# Minibinder mutations against a DinB-like protein

The target is a DinB-like domain-containing protein from Planctomycetota.

Target sequence: MRPAVTEYAPFYGTYIDLVSEADILPAMSEQLSEVLSFFRRVPEAQGDVCHPPYTWTVKDVIGHLTDGERVFGYRALRFARGDTTPLAGFDEGPYVKAAESARLTLADVVSEYEAARRSNLWLFRNLPEAAWARAGIASDNLVTVRALAYIVVGHTRHHTAILRKRLTAG

Starting binder: MTVEEYKEKHPNTVAYFEKKAKKSPKIAELLEEYIEQKAKAKGYKGRSPAQIEAYRLYQELFEEIKKL

All structures and binding effects described here are computed predictions, not measurements.

## 1. Y16R

Problem: The binder's Tyr16, in helix 2, packs against the target's Ala135 and Leu142. Can arginine take its place in Y16R?

Solution: The mutant is predicted to bind far worse than the starting design, and no reliable complex emerges. A charged side chain probably suits these nonpolar strand residues less well than an aromatic ring does.

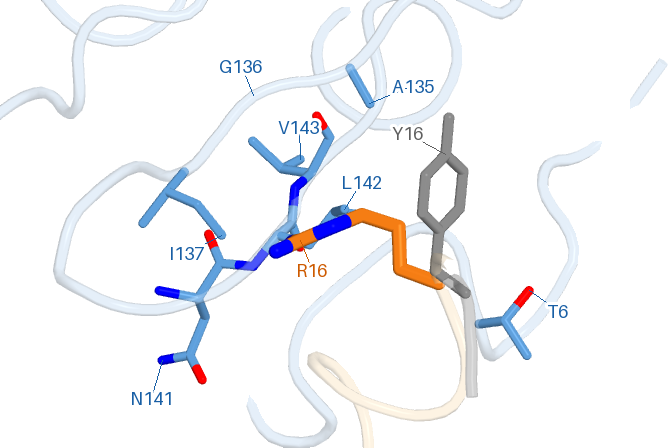
Y16R overlaid on the earlier pose near target Ala135 and Leu142, with the old side chain gray, the new one orange and target residues blue. These views use one predicted model apiece and draw its polar contacts as dashes; a bond that most other predictions lack is treated as absent in the text.

## 2. F62M

Problem: In binder helix 4, Phe62 rests on the target's Thr84 and Ala135. What does F62M do?

Solution: It is predicted to boost binding, and this mutant becomes the best design so far. Met62 packs only on Thr84. Elsewhere, binder Asn12 trades backbone hydrogen bonds with target Thr6 and Leu142 for one with Val5, and shifts its packing from Tyr8 to Pro10. Flexible methionine may let the binder settle more comfortably than a rigid ring allows.

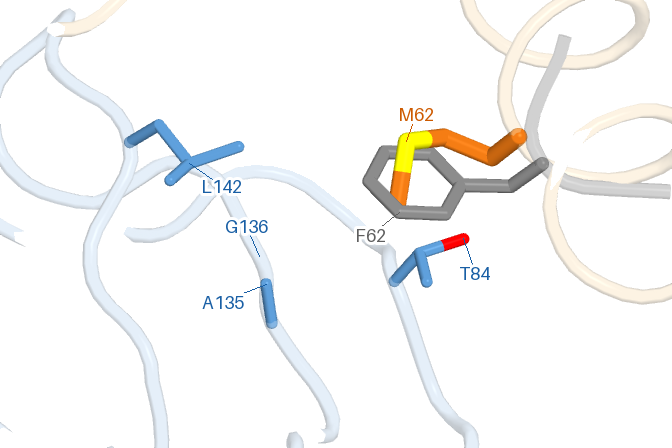
F62M beside target Thr84 and Ala135.

## 3. H10Y/F17Y

Problem: The binder's His10, in a loop, packs on target Asp140 and hydrogen-bonds to its backbone and to Asn141. Binder Phe17 lies against target Leu142. How does H10Y/F17Y fare?

Solution: This is a far poorer predicted binder than the best design so far, with no dependable pose. Tyrosine may be too large to reproduce histidine's hydrogen bonds, or the new hydroxyl at position 17 may sit badly against leucine. Either mutation could be responsible.

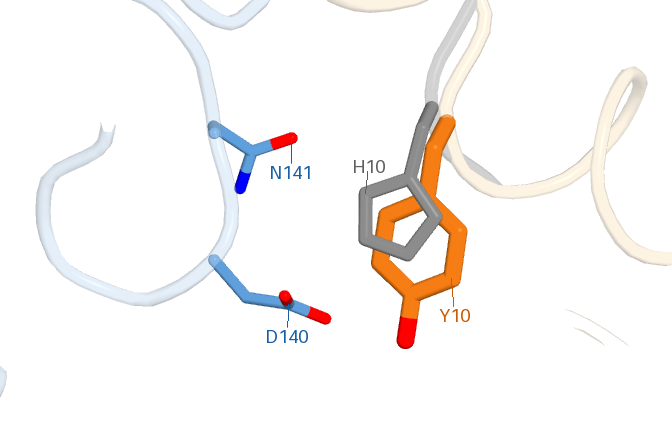
H10Y overlaid on the earlier pose beside target Asp140 and Asn141.

## 4. N12Q/Y58L

Problem: Binder Asn12 hydrogen-bonds to the backbone of target Val5 and Tyr8. Binder Tyr58, in helix 4, bonds to the target's Thr84 backbone and packs on Thr84, Pro86 and Ile137. What follows from N12Q/Y58L?

Solution: The mutant is expected to be a much weaker binder, and its placement is uncertain. Glutamine's extra carbon could misalign the amide, while leucine has neither tyrosine's ring nor its hydroxyl. The two effects cannot be separated here.

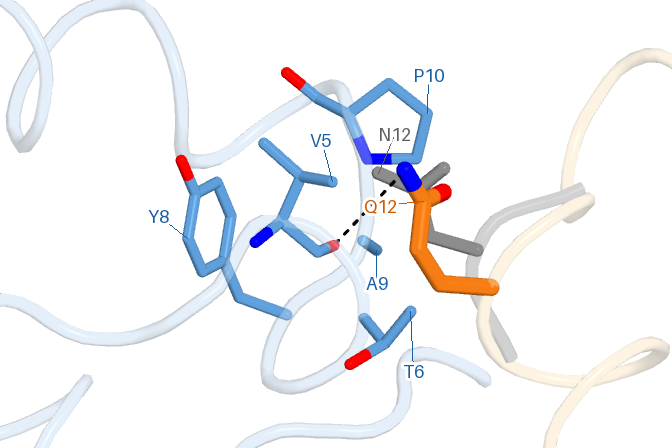
N12Q near target Val5, Thr6, Tyr8 and Pro10.

## 5. H10R/Y16L

Problem: Binder His10 engages target Asp140 and Asn141, and binder Tyr16 now packs on target Thr6 and Leu142. What happens with H10R/Y16L?

Solution: Predicted binding falls sharply, leaving no trustworthy pose. Arginine's charge should suit an aspartate, but its bulky tip may not fit. Alternatively, leucine may be too short to cover the surface that tyrosine spans.

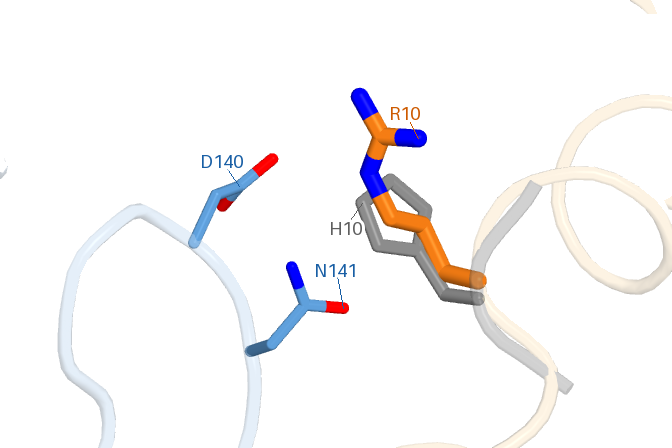
H10R overlaid on the earlier pose near target Asp140 and Asn141.

## 6. T13Q/Y58W

Problem: Binder Thr13 packs on target Leu142 and hydrogen-bonds to its backbone, while binder Tyr58 sits against target Thr84, Pro86 and Ile137. Is there room for T13Q/Y58W?

Solution: The pair is predicted to diminish binding greatly, and the complex cannot be modelled with confidence. Both replacements are larger and move the hydrogen-bonding groups, so either could disturb a close fit to the target's backbone.

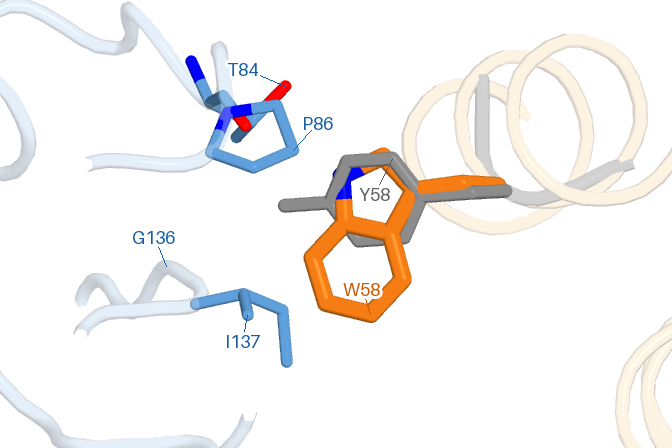
Y58W overlaid on the earlier pose among target Thr84, Pro86 and Ile137.

## 7. Y58Q

Problem: Binder Tyr58 both packs against target Thr84 and bonds to its backbone. Can glutamine do the same job in Y58Q?

Solution: The mutant is a much poorer predicted binder. Gln58 keeps the hydrogen bond and the contacts with target Pro86 and Ile137, but no longer packs on Thr84. Binder Phe17 and Met62 gain packing, while binder His10 loses its bond to the target's Asp140 backbone. A hydrogen bond at position 58 seems insufficient without the ring's broad surface.

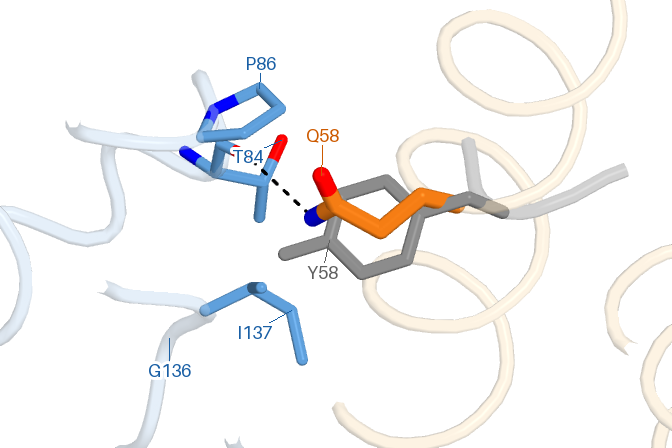
Y58Q beside target Thr84, Pro86 and Ile137.

## 8. K19Q/M62Y

Problem: Lys19, in binder helix 2, only grazes target Thr6, and binder Met62 packs on target Thr84. What is the effect of K19Q/M62Y?

Solution: This mutant is predicted to bind worse. Both new residues touch what the old ones did, but binder Asn12 moves its backbone hydrogen bond from target Val5 back to Thr6. That resembles the starting arrangement and hints that a ring at position 62 shifts the binder, although K19Q may also contribute.

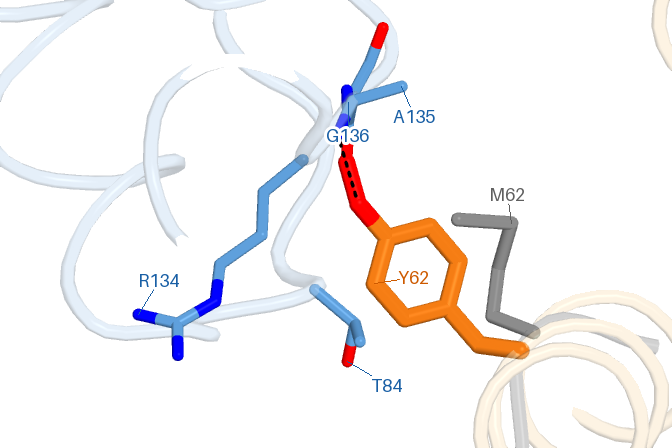
M62Y near target Thr84 and Ala135.

## 9. K19E/R47K

Problem: Binder Lys19 brushes target Thr6, while Arg47, in a binder loop, has no lasting contact with the target. What does K19E/R47K change?

Solution: The mutant is expected to be a stronger binder and becomes the best design so far, carrying F62M along. Glu19 packs on Thr6, and Lys47 stays clear of the target. The closer contact or the reversed charge at position 19 might help, but neither mutation can be credited alone.

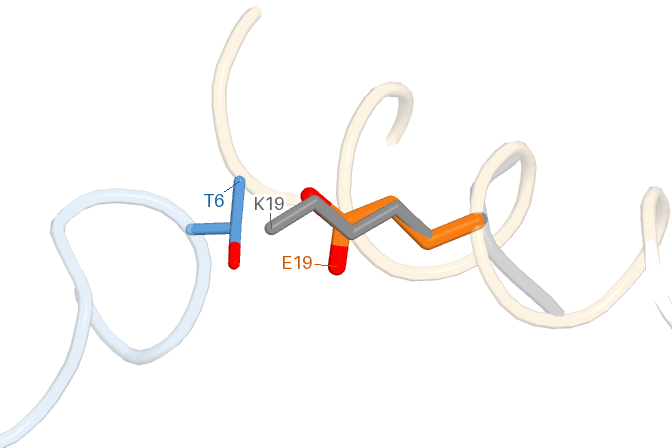
K19E beside target Thr6.

## 10. Y58F

Problem: Binder Tyr58 packs on target Thr84, Pro86 and Ile137 and bonds to the Thr84 backbone. Y58F removes only its hydroxyl. Does that matter?

Solution: Yes, the mutant is predicted to bind far worse. Phe58 loses the hydrogen bond and the Pro86 contact, packing instead on target Thr84, Gly136, Ile137 and Leu142. New contacts from binder His10 and Tyr16 do not compensate. Together with Y58Q, this suggests that the site needs both the ring and the hydroxyl that positions it.

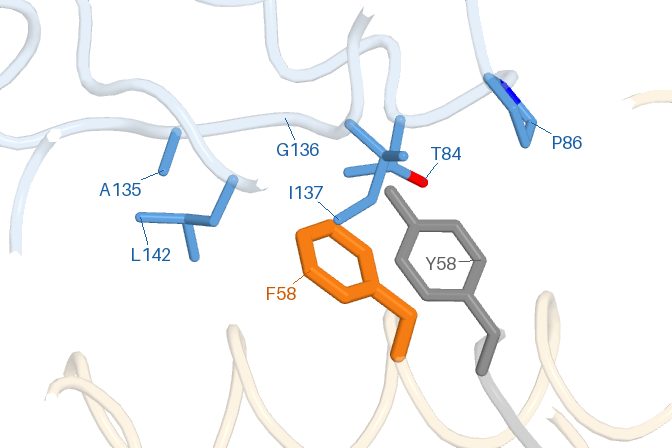
Y58F among target Thr84, Pro86, Gly136, Ile137 and Leu142.

## 11. E19K/M62F

Problem: Binder Glu19 packs on target Thr6, and binder Met62 on target Thr84. What happens when E19K/M62F restores both starting residues?

Solution: The result is a far poorer predicted binder. Lys19 has no stable contact, while Phe62 touches target Ala135 as well as Thr84. Since Lys47 is still present, R47K alone evidently does not sustain the earlier gains. The extra Ala135 contact again comes with no overall predicted benefit.

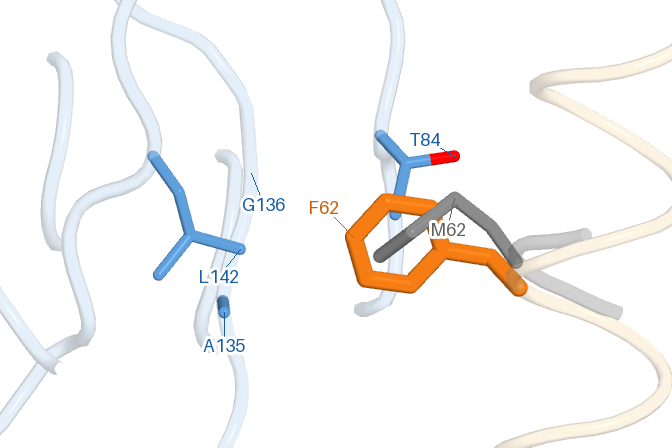
M62F beside target Thr84 and Ala135.

## 12. N12G/K66A

Problem: Binder Asn12 bonds to the backbone of target Val5 and Tyr8 and packs on Thr6 and Pro10. Binder Lys66, in helix 4, bonds to the target's Gly82 backbone. How does N12G/K66A perform?

Solution: It is expected to be a much weaker binder. Gly12 only skims target Thr6, Tyr8 and Pro10, and Ala66 makes no consistent contact. The lost hydrogen bonds are a likely cause, and glycine may also loosen helix 2. Each mutation's share is unknown.

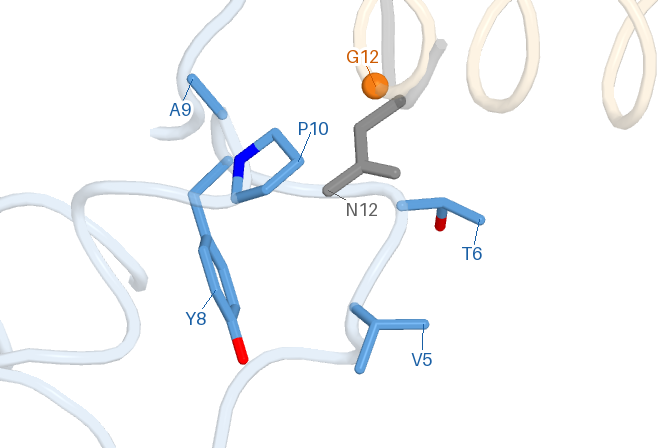
N12G near target Val5, Thr6, Tyr8 and Pro10.

## 13. E19R/M62Q

Problem: Binder Glu19 and Met62 lie against target Thr6 and Thr84, respectively. What does E19R/M62Q do to binding?

Solution: The combination is predicted to diminish binding severely and yields no convincing pose. Glutamine is close to methionine in size but polar, so it may pack less well on Thr84. Arginine also returns a positive charge to position 19. Either could explain the drop.

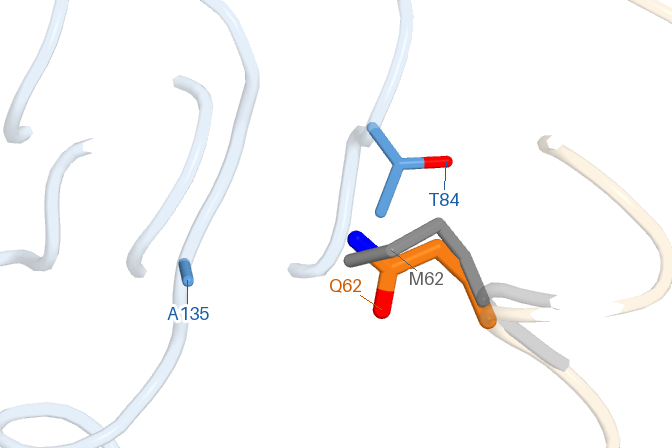
M62Q near target Thr84 and Ala135.

## 14. E19Q

Problem: Binder Glu19 packs on target Thr6. What if E19Q removes its charge while keeping its shape?

Solution: Predicted binding is about the same, and the best design so far keeps Glu19. Gln19 touches Thr6 only lightly, and binder Asn12 stops packing on target Pro10. Neither the negative charge nor the close Thr6 contact appears essential, so the earlier gain may owe more to removing lysine.

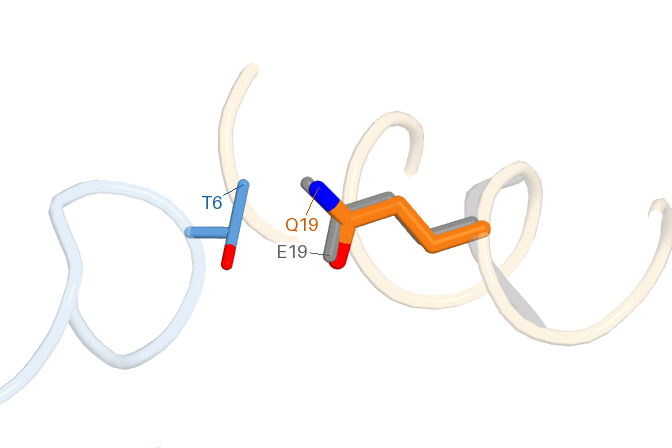
E19Q beside target Thr6.

## 15. H10E

Problem: Binder His10 packs on target Asp140 and hydrogen-bonds to its backbone and to Asn141. Can glutamate serve here in H10E?

Solution: The mutant is predicted to bind much worse, with no well-defined complex. Glutamate probably repels the negatively charged Asp140, and its carboxylate cannot donate hydrogen bonds as histidine can.

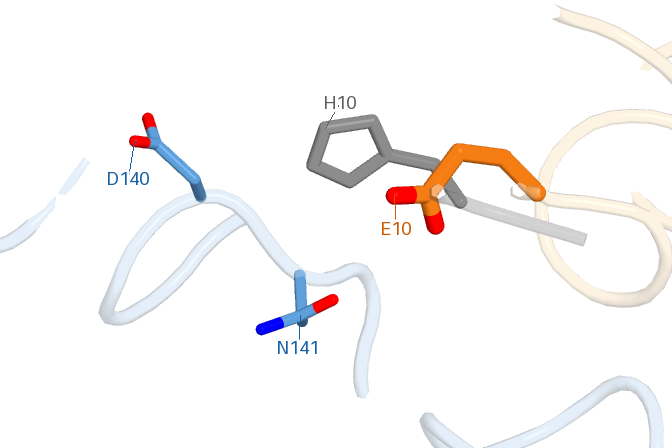
H10E near target Asp140 and Asn141.

## 16. H10K

Problem: Binder His10 makes polar contacts with target Asp140 and Asn141. What does a positive charge do in H10K?

Solution: Predicted binding is essentially unchanged, so His10 stays. Lys10 preserves the packing and hydrogen bonds and adds a salt bridge to Asp140. That bridge may add little because binder Lys38 and Lys42 already pair with the same aspartate.

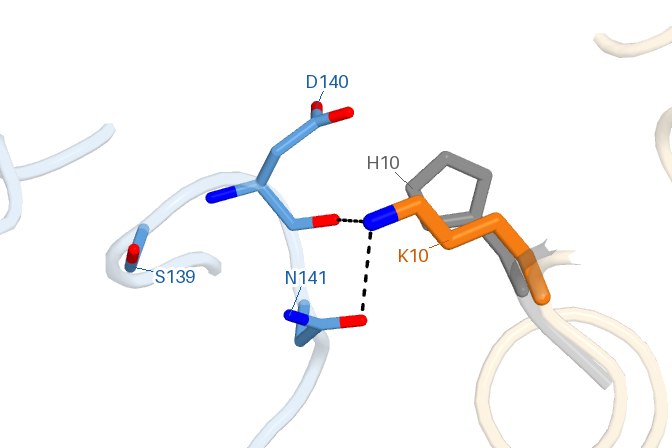
H10K beside target Ser139, Asp140 and Asn141.

## What this target wants

The best design overall is mutant 9, carrying K19E/R47K/F62M. It has a confidently modelled interface and is predicted to bind far better than the starting design.

Final binder: MTVEEYKEKHPNTVAYFEEKAKKSPKIAELLEEYIEQKAKAKGYKGKSPAQIEAYRLYQELMEEIKKL

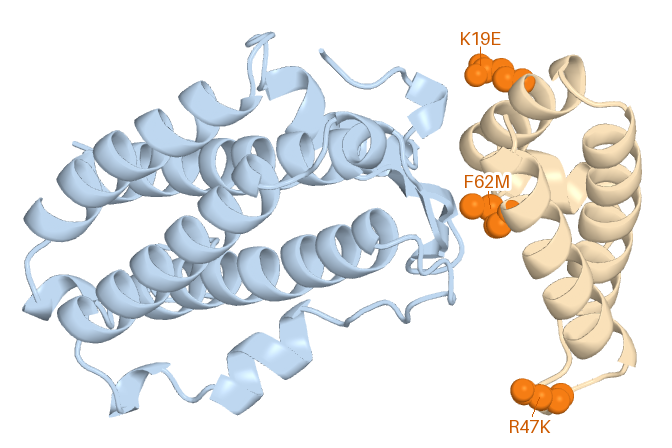
The final complex, with the target pale blue, the binder pale orange and side chains that differ from the start shown as orange spheres.

The predictions favor tyrosine at binder position 58, with its ring against target Thr84, Pro86 and Ile137 and its hydroxyl available to the Thr84 backbone. Neither phenylalanine nor glutamine substitutes. Nearby, at binder position 62, they favor flexible, nonpolar methionine over phenylalanine.

Around target Asp140 and Asn141, they favor a hydrogen-bond donor at binder position 10, either histidine or lysine, and disfavor glutamate. Target Leu142 is covered by binder Tyr16 and Phe17, and arginine at position 16 is best avoided. At binder position 19, beside target Thr6, glutamate and glutamine do about equally well, while mutants introducing a positive charge there fare poorly alongside changes at position 62.

Binder Asn12, Thr13 and Lys66 hydrogen-bond to the target's backbone. Keeping these polar side chains is the cautious choice, although each is changed only together with another residue.